User: How can an antibody grip a patch of helices and short loops where exposed backbone and polar side chains, which need hydrogen bonds, lie among water-avoiding rings? My target is the major capsid protein of Sulfolobus islandicus rod-shaped virus 2.

Target: MAKGHTSRSYSQRYAKWQAKFNAFSNPTVASTILSNVSPVAQQNFQTNVPKFTSVNENVSAVLTQYGITGPNRAIYQGFGLKVARALNRIGSGPALVNMINGLKGYYISAFNANPQVLDAVVNIITGSPTGYVS

Starting antibody Fv: VH: QVQLQQSGPRLVRPSQTLSLTCAISGDSVSSSTAEWNWIRQSPSRGLEWLGYTYYLGKWNNDYAVSVKSRITVNPDTSRNQFTLQLNSVTPEDTALYYCARINNNGIFDYWGQGTLVTVSS VL: QSALTQPASVSGSPGQSITISCTGTSSGSLKRVNVSWYQQHPDKAPKVLLYYNNQRPSGVSSRFSGSKSGNTASLTISGLQAEDQADYHCSSLTSSDKWVFGGGTKLTVL

This is the structural model for those sequences.
């Protein structure tokens, strides 16, 4: 079974992703959601709030840069959401880099995603194509 | 491998609807990574993207602003094809029409053979 | 309708190198988008030549190379051959995620 490999499975995730992505893009809604999570997650989110409020627009600009339209846009937007969530939970360091590398590998194998586009999405979210935050 | 075969009339009168069909082999019109496009070419305008359809949970479309009020691109899963309908045509719609696939890297990688459509009385 | 401007024609002799430009306009900037190039021989459909500014699909000769600087993309054909005589089109997305093409360039090999 390939989670997220079929169009039906991916379209279900796209709808859920869009709702969560919009919530993170609104600072007021994001603050309300954040008050209901662990102190560590809350601290990481507050540190990165500006990145999350613009993540949708920044990822969208990368996808436009690379000519990504239609259903393939959802693939990379889903990846971006997972990177943003990893950044929010982990913050920085080798654990974040390791998580991002795992996500890249999954999207390459499951969706035939282009590594160059994946790196560009990581860079616009984290400031580094590997997720290594100095 | 992937082949796109076009069919449809070559002469259409002004104010009528232009309808073209693109049959797909080697891929599915409902593929989760493909977009199914119509592009036309004329001496005065060169290549002009018209619009596409694709499947993601439901059927989706996007169209060029210049034709948005007159165009529909429809899939047909039972015949594994998609169609162009362009309403209220004028002689300025005379062109060589292509169907084409966009792959997951944003490339028009497979094209139909082209259908020259003349709009005249 | 060209959102992207190309020269109408260029020419070169066998063995020479030539460059075809593609420049964004007010209706289609290239500053924040990658460019694809398509080759079209007479009576044939276009065929992808380059994408992401300079990447060649499998089967495309290394004689074809590309670059982009600011609002201008360039296709360079080195070691020009008679079979390179064709029309060449650049393409990109607009900021509204609509596909646009340049007006096309006819390459004549003399």
């Amino acid at each position: 079974m390939a989670k997220g490999h079929t169009s039906r499975s991916y379209s279900q995730r796209y709808a859920k992703w869009q709702a969560k992505f919009n919530a993170f893009s609104n600072p007021t809604v994001a603050s309300t959601i954040l008050s209901n999570v662990s102190p560590v997650a809350q601290q990481n989110f507050q540190t990165n709030v500006p990145k999350f409020t613009s993540v949708n627009e920044n990822v969208s600009a990368v996808l436009t840069q690379y000519g990504i339209t239609g259903p393939n846009r959802a693939i990379y937007q889903g990846f971006g959401l997972k990177v943003a969530r990893a950044l929010n939970r982990i913050g920085s360091g080798p654990a974040l880099v390791n998580m991002i590398n795992g996500l890249k590998g999954y999207y390459i194998s499951a969706f035939n995603a282009n590594p160059q586009v994946l790196d560009a999405v990581v860079n616009i979210i984290t400031g580094s194509p590997t997720g290594y935050v100095s | 491998q992937v082949q796109l075969q076009q069919s449809g009339p070559r002469l259409v009168r002004p104010s009528q609807t232009l309808s073209l069909t693109c049959a797909i082999s080697g891929d599915s019109v409902s593929s989760s990574t493909a977009e199914w496009n119509w592009i036309r070419q004329s001496p005065s305008r060169g290549l002009e993207w018209l619009g596409y359809t694709y499947y993601l949970g439901k059927w989706n479309n996007d169209y060029a602003v210049s034709v948005k009020s007159r165009i529909t691109v429809n899939p047909d899963t039972s015949r594994n094809q998609f169609t162009l309908q362009l309403n209220s045509v004028t002689p300025e719609d005379t062109a060589l029409y292509y169907c084409a696939r966009i792959n997951n890297n944003g490339i028009f990688d497979y094209w139909g053979q082209g259908t020259l459509v003349t709009v005249s009385s | 309708q060209s959102a992207l401007t190309q020269p109408a024609s260029v020419s070169g002799s066998p063995g020479q190198s030539i460059t075809i430009s593609c420049t964004g306009t007010s209706s289609g900037s290239l500053k924040r988008v990658n460019v694809s190039w398509y080759q079209q021989h007479p009576d044939k459909a276009p065929k992808v030549l380059l994408y992401y500014n300079n990447q060649r699909p499998s089967g495309v000769s290394s004689r074809f190379s590309g670059s982009k600087s600011g609002n201008t993309a360039s296709l360079t054909i080195s070691g020009l051959q008679a079979e390179d005589q064709a029309d060449y089109h650049c393409s990109s997305l607009t900021s509204s995620d609509k596909w646009v093409f340049g007006g096309g360039t006819k390459l004549t090999v003399l």

Expert: Every structure and outcome here is computed, with designs judged at their predicted interfaces, and nothing is measured. Binder residues carry HC or LC for heavy or light chain, and unlabelled residues are the target's. Numbering is sequential along each chain. Each round is compared with the reference, the best design so far.

User: LC Val33 rests against target Thr64 and Gln65. What happens to binding with LC V33L?

Expert: Predicted binding stays about level, so the reference stands. Leucine keeps Thr64 but loses Gln65, and its extra carbon apparently buys nothing.

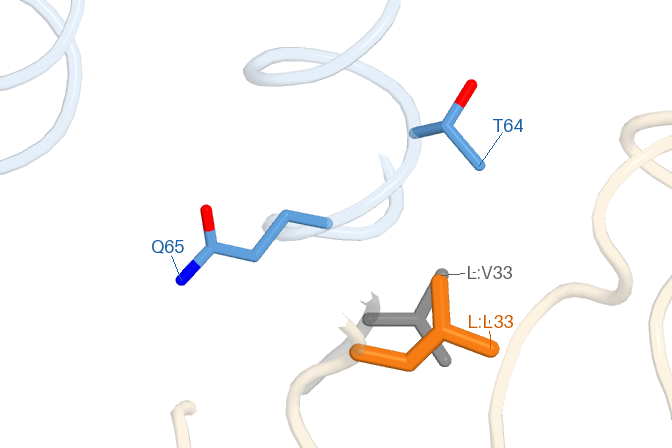
LC V33L beside Thr64 and Gln65, with the old side chain gray, the new one orange and target residues blue. The close-ups each come from a single predicted structure, whose polar contacts are dashed; the text goes by what most predictions agree on, which may be fewer bonds.

User: HC Leu56 touches Ser11, Tyr14 and Pro71. Does HC L56F help, hurt or make no difference?

Expert: It is predicted to be neutral and is not kept. The ring retains those partners and adds Ala74, but LC Val33 and LC Asp97 lose some packing, which may offset the gain.

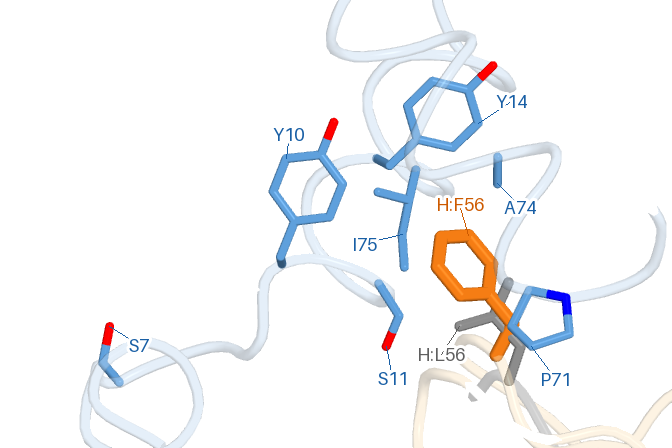
HC L56F among Ser11, Tyr14, Pro71 and Ala74.

User: LC Asn34 lies against Gln65 and hydrogen-bonds to its backbone. Does LC N34F, together with HC L56F and LC V33L, make a better or worse binder?

Expert: A better binder, by prediction, and all three mutations enter the reference. LC Phe34 keeps the backbone-to-backbone bond and packs against both Gln65 and Tyr66. HC Phe56 trades Tyr14 for Tyr10, Ala74 and Ile75, while LC Leu33 touches Thr64. Since the other two were neutral singly, the ring against Tyr66 is a plausible cause, but they may all act together.

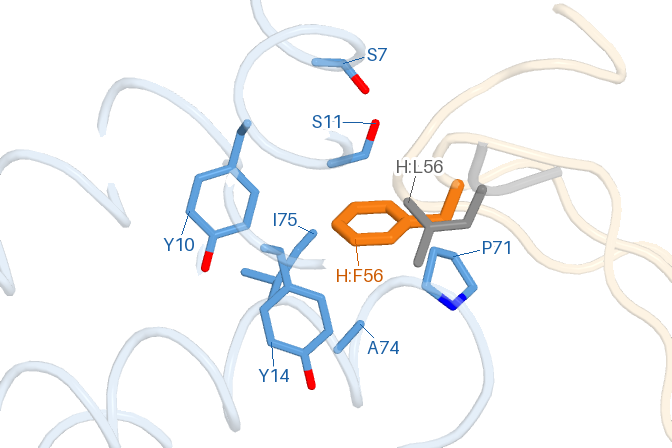
HC L56F among Tyr10, Ser11, Pro71, Ala74 and Ile75.

User: HC Ser32 only grazes Ser7, Pro71 and Ile75. Does HC S32T push affinity up or down?

Expert: Neither direction, the predictions suggest, so serine stays. Threonine merely brushes Pro71 and Ile75, probably too lightly for an added methyl to matter.

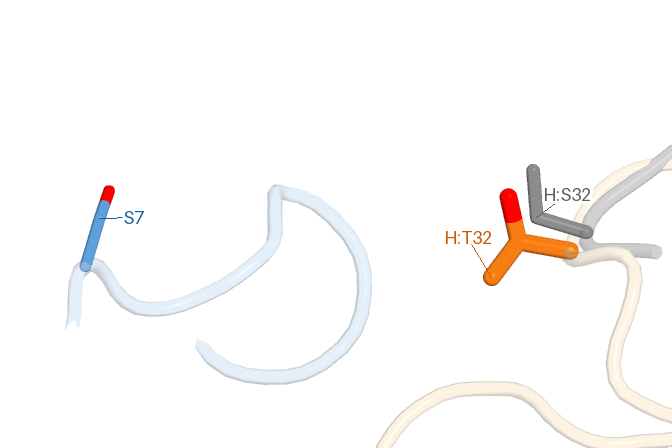
HC S32T near Ser7.

User: LC Tyr52, in CDR-L2, leans on Tyr66 and Gln116. Does LC Y52Q raise, lower or preserve binding?

Expert: It probably lowers predicted binding, and tyrosine stays. Glutamine holds Tyr66 but loses Gln116, and HC Asn105 stops packing against Asn114. A flexible amide may cover this surface less well than a broad ring.

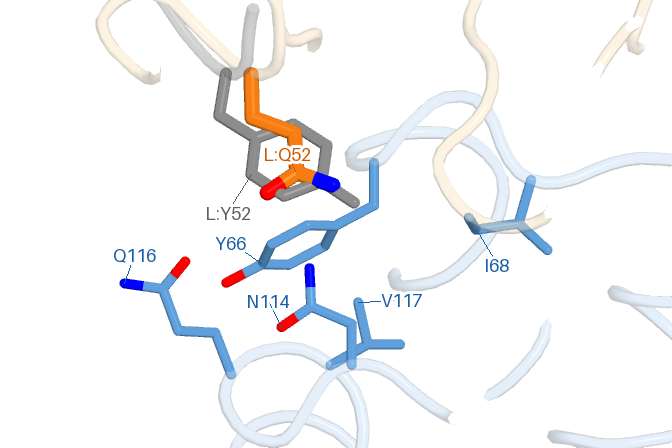
LC Y52Q facing Tyr66, Asn114, Gln116 and Val117.

User: HC Tyr54 covers Gly70 and Pro71, HC Phe56 the patch around Pro71, and LC Phe34 Gln65 and Tyr66. What happens with HC Y54L, HC F56S and LC F34S together?

Expert: Predicted binding deteriorates sharply, and the reference holds. The antibody cannot be placed reliably, so its new contacts are unknown. Removing three rings likely strips away much of the packing, though no single mutation can be blamed.

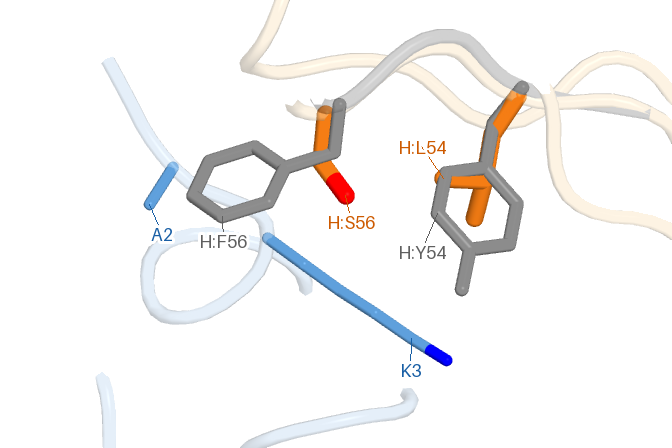
HC F56S and HC Y54L near Ala2 and Lys3, with the old binder laid onto the new pose.

User: LC Leu93, in CDR-L3, sits against Thr64, Gly67 and Thr69. How do you rate LC L93S: helpful, harmful or neutral?

Expert: Very harmful in the predictions, so leucine remains. No dependable binding arrangement emerges. Glycine leaves the target's backbone exposed, and serine is probably too small and polar to cover it as leucine does.

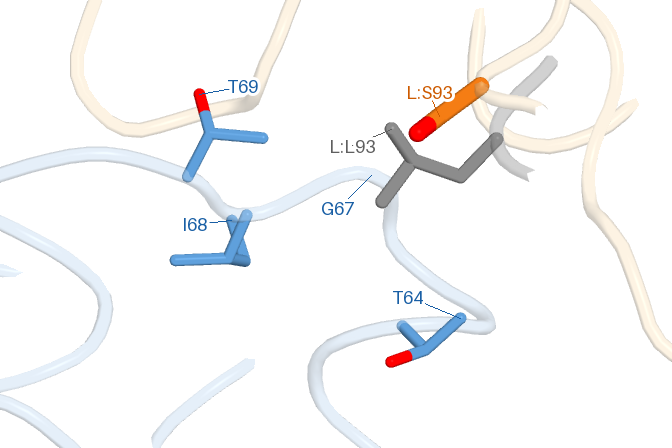
LC L93S with Thr64, Gly67, Ile68 and Thr69.

User: HC Asn104, in CDR-H3, hydrogen-bonds to the backbone of Asn112. Is the binder better or worse with HC N104S?

Expert: Slightly better, as modelled, and this becomes the reference. Serine makes the same bond, so the contacts do not explain the gain. A smaller polar group may simply fit more easily.

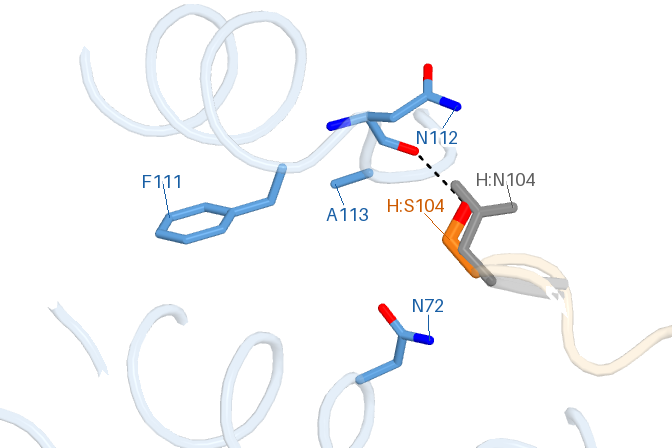
HC N104S beside Asn72, Phe111, Asn112 and Ala113.

User: Next door, HC Asn105 both touches and hydrogen-bonds to Asn114. Which way, if either, does HC N105S move affinity?

Expert: Computed affinity goes up, and the mutation is carried forward. Serine keeps both interactions. The backbone of HC Ser104 now bonds to Tyr76, HC Tyr55 bonds to Arg8, and LC Tyr52 reaches Asn114. The shorter side chain may let its neighbours settle closer.

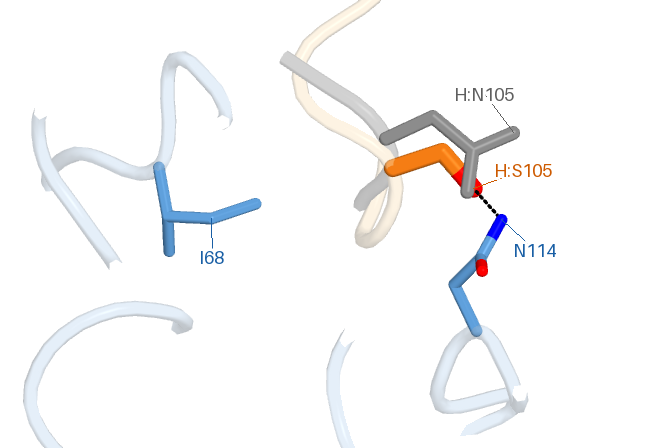
HC N105S beside Ile68 and Asn114.

User: LC Asn54 has no lasting contact with the target. Is binding raised, lowered or preserved by LC N54D?

Expert: Preserved, according to the predictions, and the reference is unchanged. Aspartate finds no steady partner either, so its charge likely has little to act on. The bond from HC Tyr55 to Arg8 disappears without evident cost.

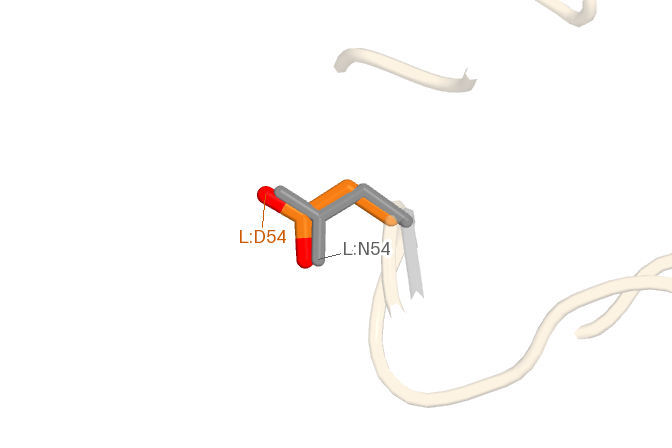
LC N54D, with no target residue close enough to draw.

User: LC Tyr52 now spans Tyr66, Asn114, Gln116 and Val117. What becomes of binding with LC Y52M?

Expert: It is expected to deteriorate, so tyrosine stays. Methionine keeps Tyr66 and Gln116 but gives up Asn114 and Val117. Taken with glutamine, this suggests that the ring's breadth matters, since neither a polar nor a greasy flexible chain replaces it.

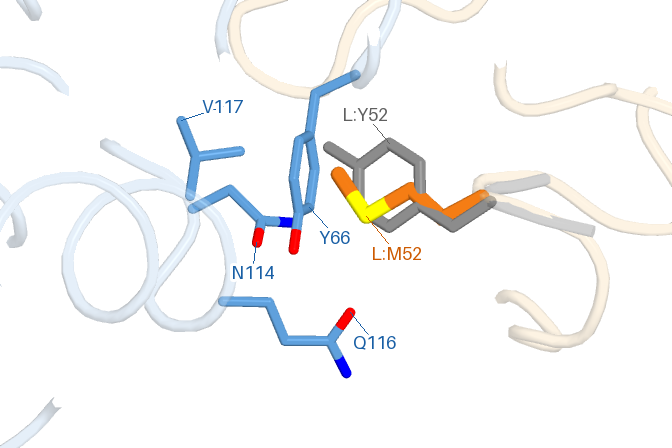
LC Y52M facing Tyr66, Asn114, Gln116 and Val117.

User: Return to LC Leu93, over Thr64, Gly67 and Thr69. Does LC L93D help, hurt or do neither?

Expert: It hurts predicted binding badly and is discarded. As with serine, the complex has no trustworthy arrangement. Both results point to a need for nonpolar bulk, and burying aspartate's charge would likely add a further cost.

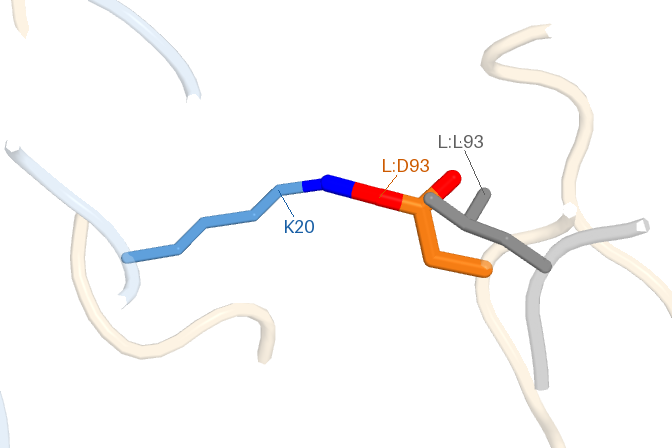
LC L93D near Lys20, with the old binder laid onto the new pose.

User: In the same loop, LC Trp99 rests on Gly67. Would LC W99R give a better or a worse binder?

Expert: A slightly better one in the predictions, and it joins the reference. Arginine hydrogen-bonds to Thr69 and the backbone of Gly67. Its long arm, tipped with donors, seems to suit the oxygens of this target loop a little better than the ring does.

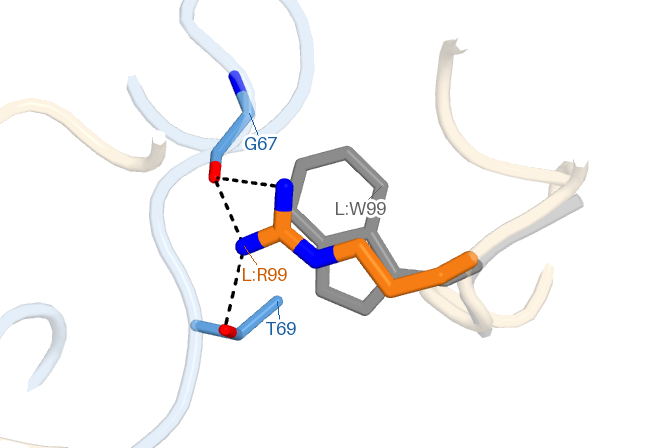
LC W99R beside Gly67 and Thr69.

User: HC Gly57 bonds through its backbone to Ser11, LC Phe34 meets Gln65 and Tyr66, and LC Tyr52 covers Tyr66, Asn114, Gln116 and Val117. Do HC G57S, LC F34Q and LC Y52V together send affinity up or down?

Expert: Down, by prediction, so none is kept. HC Ser57 and LC Gln34 preserve their predecessors' contacts, but LC Val52 loses Asn114 and Val117, and HC Phe56 slips off Pro71. New CDR-H1 contacts apparently fail to compensate. Losing LC Tyr52 fits the earlier pattern, although this round does not isolate it.

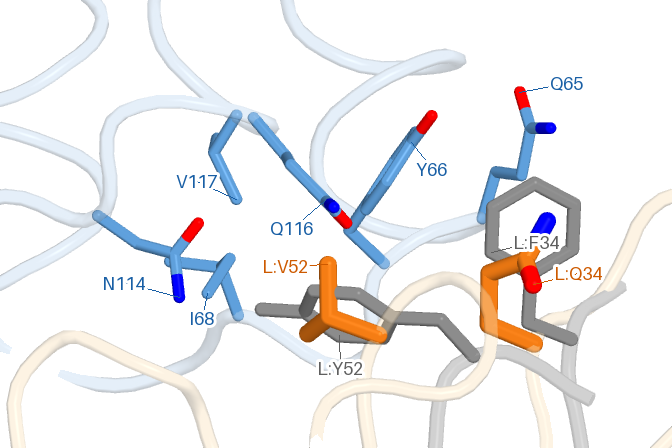
LC Y52V and LC F34Q near Gln65, Tyr66, Asn114, Gln116 and Val117.

User: Which design comes out best overall?

Expert: The one carrying HC L56F, HC N104S, HC N105S, LC V33L, LC N34F and LC W99R. It is predicted to bind far better than the starting antibody, with a confidently modelled interface.

Final design: VH: QVQLQQSGPRLVRPSQTLSLTCAISGDSVSSSTAEWNWIRQSPSRGLEWLGYTYYFGKWNNDYAVSVKSRITVNPDTSRNQFTLQLNSVTPEDTALYYCARINSSGIFDYWGQGTLVTVSS VL: QSALTQPASVSGSPGQSITISCTGTSSGSLKRLFVSWYQQHPDKAPKVLLYYNNQRPSGVSSRFSGSKSGNTASLTISGLQAEDQADYHCSSLTSSDKRVFGGGTKLTVL

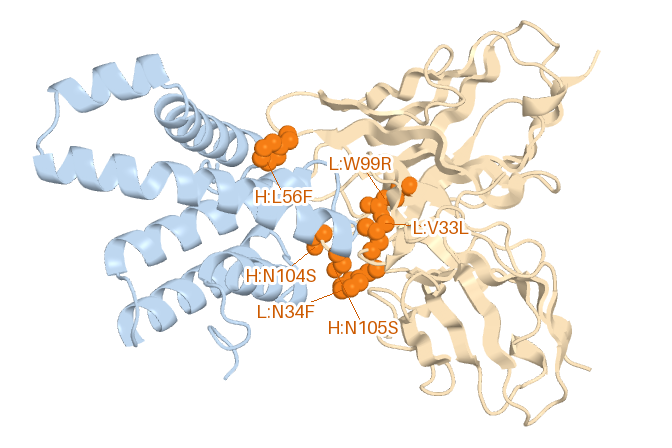
The whole final complex, with the target pale blue, the binder pale orange and side chains that differ from the start as orange spheres.

User: What does this target want from a binder?

Expert: The predictions favor nonpolar cover alongside hydrogen bonds on the stretch from Thr64 to Pro71. Leucine at LC 93 has the clearest support, while arginine at LC 99 adds a small benefit, apparently by bonding to the same loop. HC Glu35 bonds to Thr69 and LC Asp97 forms a salt bridge with Arg73, though neither is tested by mutation.

They also favor a broad ring at LC 52, bridging Tyr66 and the region around Gln116. Rings at LC 34, beside Tyr66, and at HC 54 and HC 56, around Pro71, look useful, but that evidence comes from combined mutations. At HC 104 and HC 105, serine is preferred to asparagine, keeping the bonds to Asn112 and Asn114 with less bulk.

The changes to avoid are small polar or acidic residues at LC 93, flexible replacements for LC Tyr52, and removing several interface rings at once. Conservative swaps at the fringe, such as HC 32 and LC 54, are expected to do little.